A tyrosine near the C-terminus was the most distinctive residue of this site on ThiS, a thiamine biosynthesis protein from Candidatus Rokubacteria bacterium. The binder was an antibody Fv, and a script chose swaps to try on the working design, meaning the best one so far. All structures and outcomes here came from a structure prediction model, and none was measured in a lab.

Target sequence: MRIKVNSREHEFPPGSSLARVVELVRETHKNDPVTRALIERTGFDHLTFIYNSRIVRPHEYESIELEDGDEIRWMRPYAGG

Starting Fv: VH: QVQLKQSGPGLVQPSQSLSITCTVSGFSLTDYSVHWVRQSPGKGLEWLGVILYFGIPFYNTPFTSRLSINKDNSKSQVFFKMNSLQSNDTAIYYCAREGPFLDGGLDYWGQGTLVTVSA VL: DILLTQSPVILSVSPGERVSFSCRASQSIEDFLHWYQQRTNGSPRLLIKYADTLASGIPSRFSGSGSGTDFTLSINSVESEDIADYYCQQDFSSPPTFGAGTKLELK

Modelled complex:
């Protein structure tokens, strides 16, 4: 199953949830100084995920089953709003 | 109109401190993070740090011991302070706004503050 | 830190020509690549965000492409007001970093 994450294609097993993409992004950035400091100071990395143009909340990550061709964007915690 | 206006140019003696105020208009500091970037002939454009919209600052590693970024949301001001300046700190210093949610990039910049550290 | 390498250092073109600027990242930055224009004595101006999206108010003669490590900024018909330095910047990981720039000059 091919999923686009910030304009790059990734392969995920059929039946994967959005949580698998969230885990991938978090693993990629686990040693990023800003990410580490935010987790230490606030308990949260403040990353935002957009599923097919819709902002999703953490409680939805496990419940959203990905489909072939889905598009995910993730944003660093620089903009509010 | 979105604007970021910086305090004027400065001549700094070695080991002294630099203070720059970035006064913003057309947006709220509670909604947008503000970054600091300097530009010098030796190192080009160099990211110094950010103060996040919710008030937490972060600094580039070489500057953590001597850089402080604070803000006053009600006055629409961001404060940049760097201690122990040396001649290689001579640069133009900019404040710049992070773009709105989903847009990204540093979409509006201050006019720059030229800082000269005497040799 | 992620290194961004811009080439060439200088581009000399005639008005009306198409020009392209290269930016290469030392590792994948996905599409977290932004382009800036800086005119003499001016502040940087955001042109392209996320590799290929025009920033607000930027003329359509500007375009961007690429993802991963290889990125291109293009001007499809250069105008005299486009004389400037052009910089790429990544914010995929901390610290954000900039390329050394490409100078555009007219013949």
């Amino acid at each position: 199953m091919r999923i686009k994450v910030n304009s790059r294609e990734h392969e995920f097993p059929p039946g994967s949830s959005l949580a698998r993409v969230v885990e991938l992004v978090r693993e990629t950035h686990k040693n990023d100084p800003v990410t580490r400091a935010l987790i230490e100071r606030t308990g949260f990395d403040h990353l935002t995920f957009i599923y097919n143009s819709r902002i999703v909340r953490p409680h939805e990550y496990e419940s959203i089953e990905l489909e072939d061709g889905d598009e995910i964007r993730w944003m660093r915690p620089y903009a509010g709003g | 109109q979105v604007q970021l206006k910086q305090s004027g140019p400065g001549l700094v003696q070695p080991s002294q401190s630099l203070s720059i105020t970035c006064t913003v208009s057309g947006f709220s500091l509670t909604d947008y993070s503000v970054h600091w970037v300097r530009q010098s002939p030796g190192k080009g454009l160099e990211w110094l740090g950010v103060i996040l919209y919710f008030g937490i600052p972060f600094y580039n590693t070489p500057f953590t011991s001597r850089l402080s970024i604070n803000k006053d949301n009600s006055k629409s001001q961001v404060f940049f302070k760097m201690n122990s300046l040396q001649s290689n700190d001579t640069a133009i210093y900019y404040c710049a706004r992070e773009g709105p949610f989903l847009d990204g990039g540093l979409d509006y910049w201050g006019q720059g503050t030229l800082v000269t550290v005497s040799a | 830190d992620i290194l961004l390498t811009q080439s060439p250092v200088i581009l000399s073109v005639s008005p009306g020509e198409r020009v392209s600027f290269s930016c290469r990242a030392s590792q994948s930055i996905e599409d977290f690549l932004h382009w800036y224009q800086q005119r003499t004595n001016g502040s940087p101006r955001l042109l392209i965000k996320y590799a290929d999206t025009l920033a607000s108010g930027i003329p359509s003669r500007f375009s961007g492409s690429g993802s991963g490590t290889d990125f291109t900024l293009s001007i499809n018909s250069v105008e005299s007001e486009d004389i400037a330095d052009y910089y790429c910047q990544q914010d995929f990981s901390s610290p954000p970093t900039f390329g050394a720039g490409t100078k555009l000059e007219l013949k």

Numbering is sequential along each chain, with no antibody scheme, and residues without a heavy-chain or light-chain label belong to the target. At the start, heavy-chain S33, H35, V50, L52 and E98 surrounded that tyrosine, Y78. CDR-H2 also covered the helical residues V34, A37 and L38, while CDR-L1 met a polar patch of N6, S7, R8 and R73.

The first design carried heavy-chain L102F and was predicted to underperform the starting Fv. The leucine, in CDR-H3, had rested against I50 on a target strand. With phenylalanine the model could not place the binder reliably, so there were no new contacts to explain the drop. The leucine stayed.

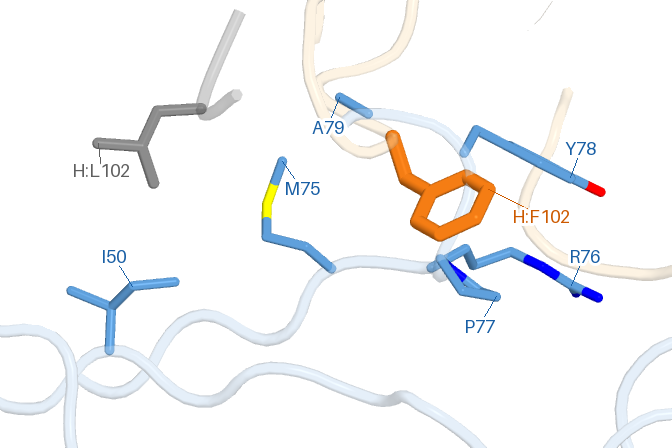
Heavy-chain L102F is overlaid on the earlier pose near I50, M75 and Y78, with the old side chain gray, the new one orange and target residues blue. In every panel, a dashed line is a polar contact in that particular model; the description keeps to bonds found in a majority of the models.

In the model, light-chain F92I left the Fv about equally good at binding. This CDR-L3 phenylalanine had touched T28, H29 and W74 and made a backbone hydrogen bond to R76. Isoleucine kept all but T28, while light-chain E30 slipped off R8. A smaller hydrophobic side chain apparently sufficed, but the swap was not adopted.

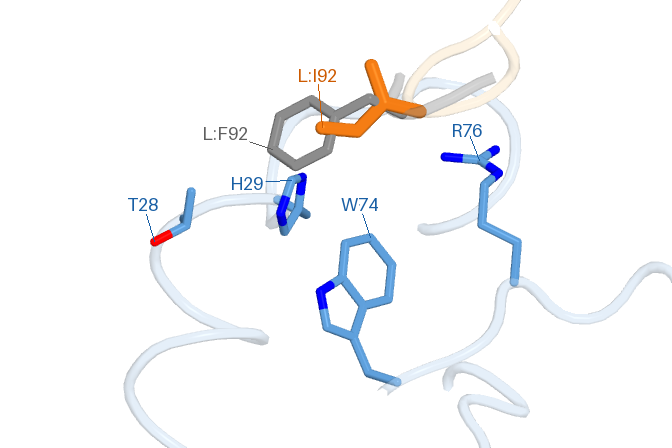
Light-chain F92I is shown with T28, H29, W74 and R76.

Light-chain P96L seemed to help predicted binding. The proline in CDR-L3 had made no consistent contact, whereas leucine reached Y78. Extra hydrophobic cover for the ring probably outweighed the hydrogen bond lost between light-chain S94 and R76. This became the working design.

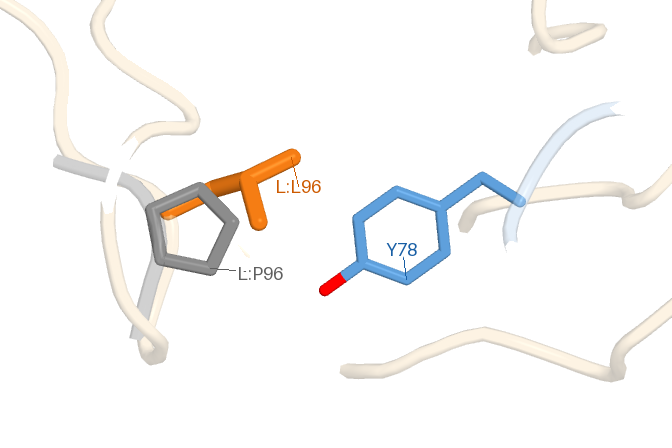
Light-chain P96L is shown beside Y78.

With heavy-chain F54D, the Fv was computed to fall far behind the working design. The CDR-H2 phenylalanine had lain against L38 and H46, and the aspartate version gave no dependable pose. A short, charged side chain was likely a poor replacement for a ring covering a leucine, and the swap was dropped.

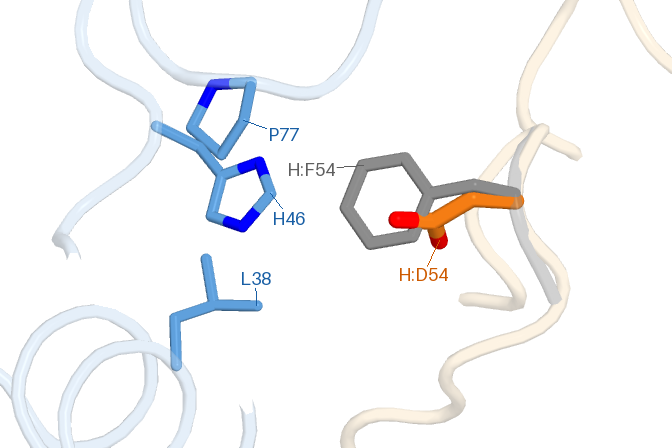
Heavy-chain F54D is overlaid on the earlier pose near L38, H46 and P77.

Heavy-chain E98F and F101I, made together, appeared to leave the modelled Fv better at binding. In CDR-H3, the glutamate had contacted Y78 and A79, and its phenylalanine replacement settled on Y78 alone. The new isoleucine touched I55 and M75, where the old ring had touched T48, I55 and A79. Light-chain E30, D31 and F92 lost packing against R8, S7 and T28, respectively. Trading a charge for a ring beside Y78 may have helped, though this design could not separate the swaps. Both were carried forward.

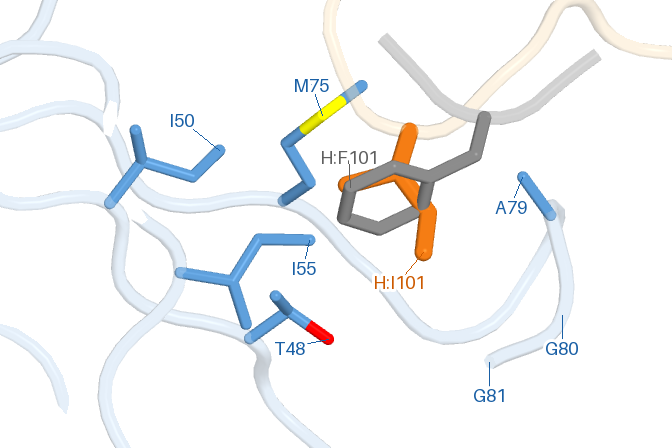
Heavy-chain F101I is shown with T48, I55, M75 and A79.

The pair heavy-chain F98Y and L102A seemed to matter little for predicted binding. Tyrosine sat against Y78 as phenylalanine had, while alanine gave up the leucine's packing on I50 and only grazed I50 and M75. Heavy-chain I101 left M75, and light-chain S94 regained its hydrogen bond to R76. These changes may have been minor or may have cancelled, and neither swap was kept.

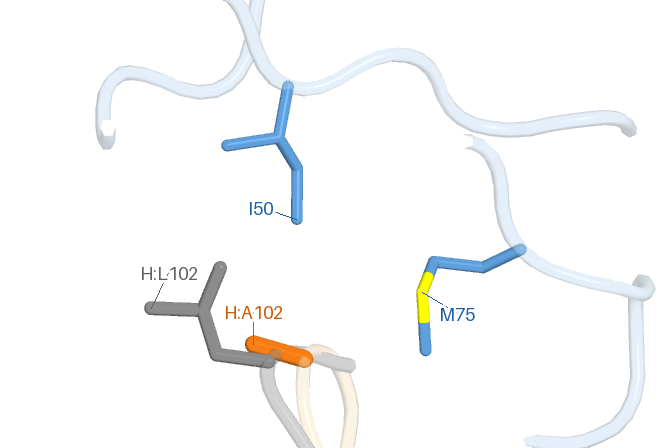
Heavy-chain L102A is shown with I50 and M75.

A design combining heavy-chain S33A and P100V was predicted to do worse than the working design. The CDR-H1 serine had hydrogen-bonded to the backbone of Y78 through both its side chain and its own backbone. Alanine kept only the packing. In CDR-H3, proline had brushed M75 and A79, and valine was just as marginal at A79 and G80. Light-chain D91 gained a contact with Y78. The lost hydrogen bonds were a plausible cause, but neither swap was tested alone, and both were discarded.

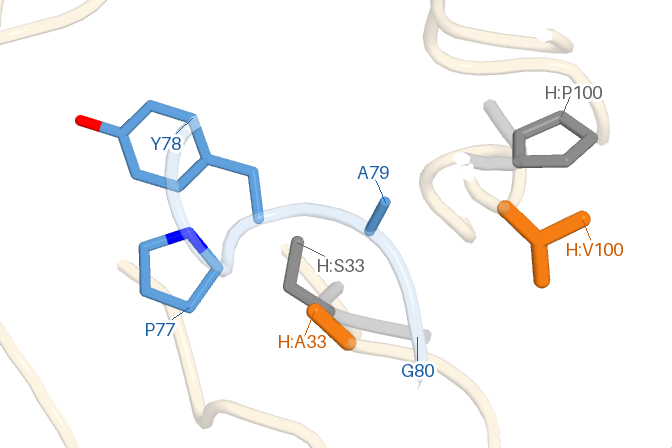
Heavy-chain S33A and P100V are shown with P77, Y78, A79 and G80.

Heavy-chain L102F, tried again on the updated working design, left modelled binding about the same. Phenylalanine retained the leucine's contact with I50 and added I55, while heavy-chain I101 lost M75. The intervening swaps, perhaps the smaller neighbor at heavy-chain 101, may have made the ring easier to accommodate than before. It was not adopted.

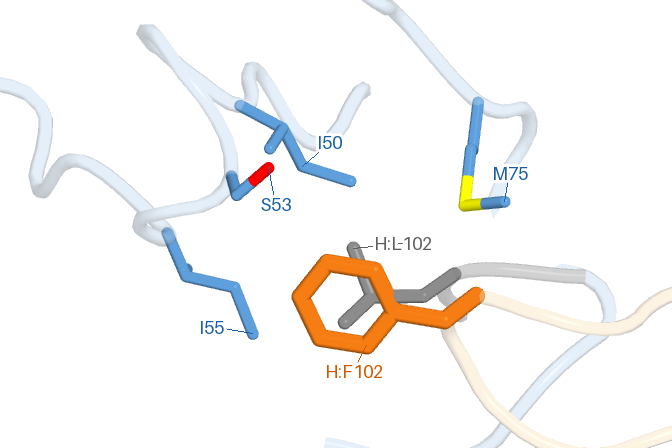
Heavy-chain L102F is shown with I50, S53, I55 and M75.

Light-chain E30D seemed to help predicted binding a great deal. By now the CDR-L1 glutamate only skimmed R8 and W74. Aspartate, shorter by one methylene, nestled against N6 and R8 and formed a salt bridge with R8. Next door, light-chain D31 gained hydrogen bonds to N6, including a link between their backbones. Farther off, heavy-chain F54 picked up P77 and light-chain Y50 lost M75. Since the charge was unchanged, the gain probably came from a closer fit of the loop to the polar patch. The swap joined the working design.

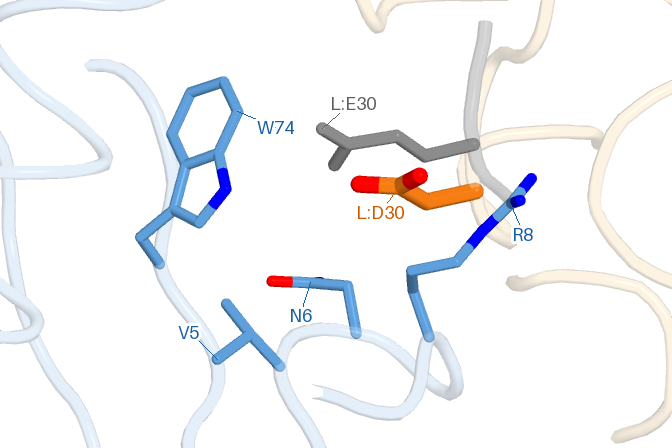
Light-chain E30D is shown with V5, N6, R8 and W74.

With light-chain S93D, the Fv was expected to perform like the working design. The CDR-L3 serine had made only glancing contact with D32 and R76. Aspartate formed a salt bridge with R76 and a hydrogen bond to H29, but also came close to the negative charge of D32, and light-chain S28 lost its hydrogen bond to R8. The costs may have offset the gains, and serine stayed.

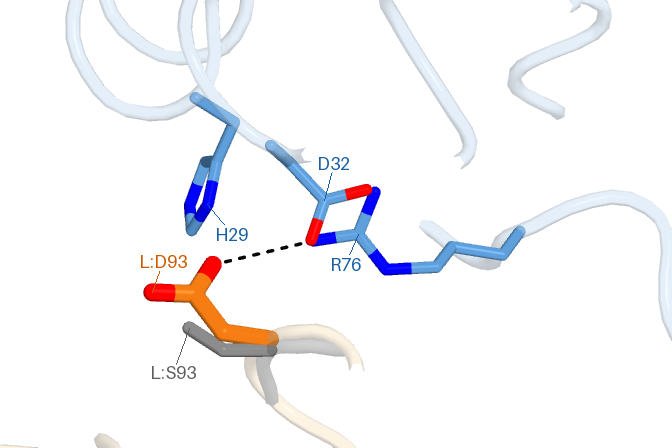
Light-chain S93D is shown with H29, D32 and R76.

In the model, heavy-chain L102M left the Fv no better or worse at binding. Methionine kept the leucine's contact with I50 and extended to S53 and I55. As with phenylalanine, touching more of this surface brought no evident benefit, so the working design was unchanged.

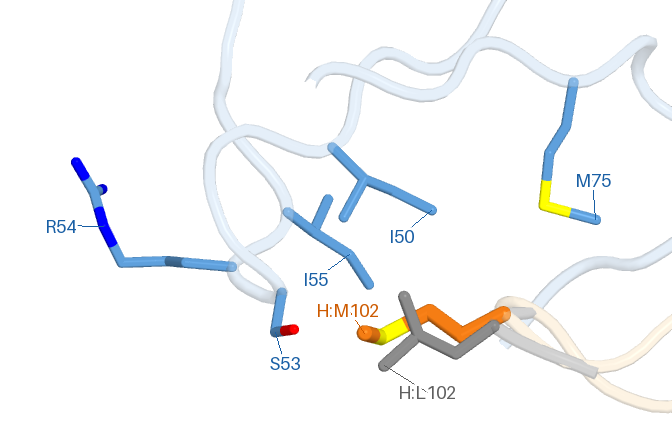
Heavy-chain L102M is shown with I50, S53 and I55.

Light-chain S93Q seemed not to matter for computed binding. Like serine, glutamine hardly reached D32 and R76, so its extra length apparently found no partner. The hydrogen bond from light-chain S28 to R8 disappeared again, and the swap was set aside.

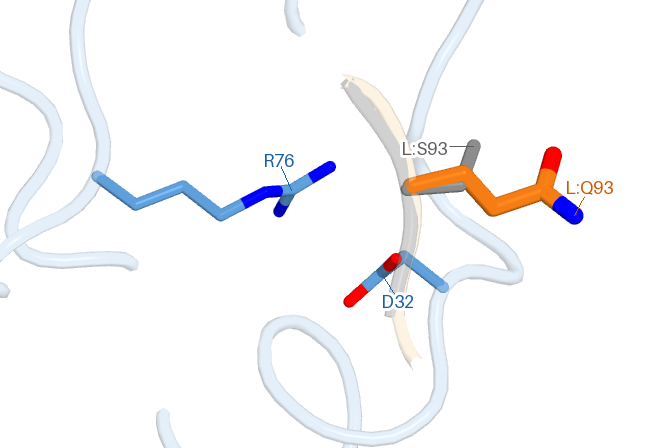
Light-chain S93Q is shown with D32 and R76.

The heavy-chain F98L design was predicted to underperform the working design. Leucine still met Y78 and even added A79, so the contacts alone did not explain the decline. An aromatic ring probably suited Y78 better, which would also fit the earlier tolerance of tyrosine in a paired swap. Phenylalanine was retained.

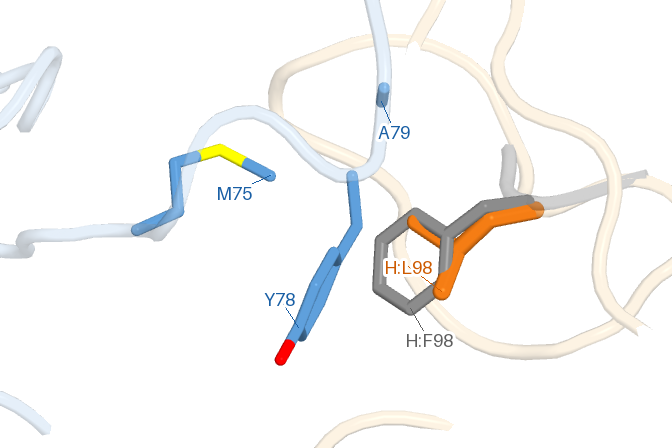
Heavy-chain F98L is shown with M75, Y78 and A79.

Heavy-chain F58D appeared to leave the modelled Fv far worse at binding. This CDR-H2 ring had spanned V34, A37 and L38. Aspartate reached only V34, although heavy-chain I56 gained contact with L38. Losing cover on the hydrophobic helix face and placing a charge beside it was the likely penalty, and the swap was rejected.

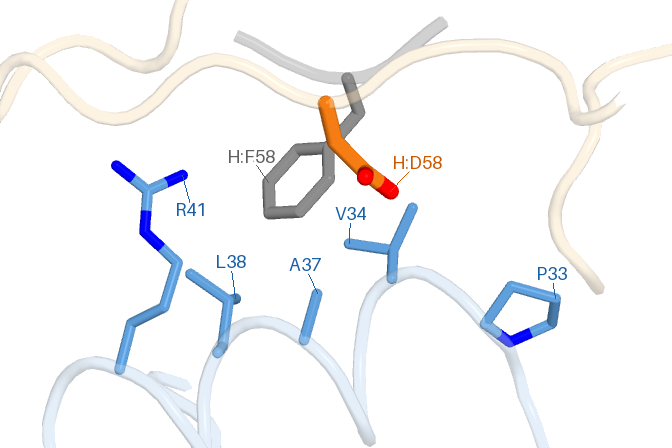
Heavy-chain F58D is shown with V34, A37 and L38.

Heavy-chain D31Y seemed to make little difference to predicted binding. The CDR-H1 aspartate had held G80 through a hydrogen bond between backbones, which tyrosine preserved while also leaning on G81. The main chain probably did the useful work here, and aspartate stayed.

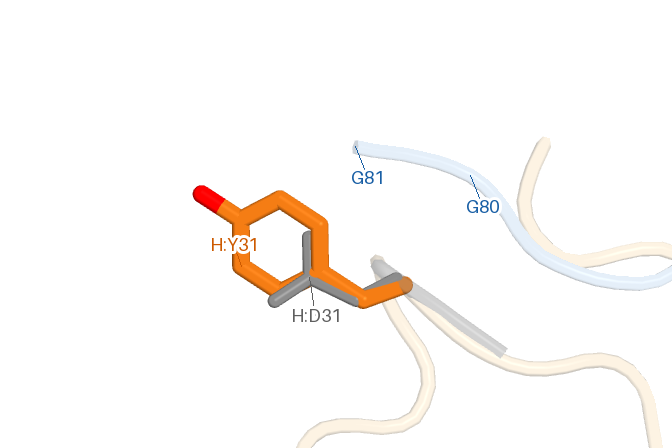
Heavy-chain D31Y is shown with G80 and G81.

The best design overall combined heavy-chain E98F and F101I with light-chain E30D and P96L. It was predicted to be far better than the starting Fv, with a confidently modelled interface.

Final Fv: VH: QVQLKQSGPGLVQPSQSLSITCTVSGFSLTDYSVHWVRQSPGKGLEWLGVILYFGIPFYNTPFTSRLSINKDNSKSQVFFKMNSLQSNDTAIYYCARFGPILDGGLDYWGQGTLVTVSA VL: DILLTQSPVILSVSPGERVSFSCRASQSIDDFLHWYQQRTNGSPRLLIKYADTLASGIPSRFSGSGSGTDFTLSINSVESEDIADYYCQQDFSSPLTFGAGTKLELK

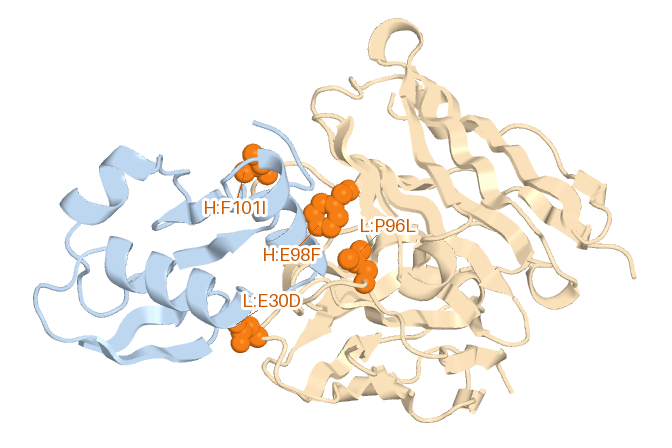
The whole final complex is shown with the target pale blue, the binder pale orange and the side chains that differ from the start as orange spheres.

The predictions favored a binder that enclosed Y78, with heavy-chain H35 and L52 against it, an aromatic ring at heavy-chain 98 and, probably, serine at heavy-chain 33 to bond to its backbone. Leucine was preferred to proline at light-chain 96, although its contact with Y78 was not evident in the final model. The helix around L38 called for large hydrophobic side chains at heavy-chain 54 and 58, while isoleucine at heavy-chain 101 covered I55 and M75. The polar patch suited short acidic side chains, with light-chain D30 paired to R8 and light-chain D31 to R73.

Heavy-chain 31 and light-chain 92 and 93 tolerated the swaps tried without improving, as did heavy-chain 102 in the later designs, so added contacts alone were a poor guide. The predictions argued most strongly against aspartate at heavy-chain 54 or 58. They also disfavored leucine at heavy-chain 98, the heavy-chain S33A and P100V pair, and phenylalanine at heavy-chain 102 in the starting Fv.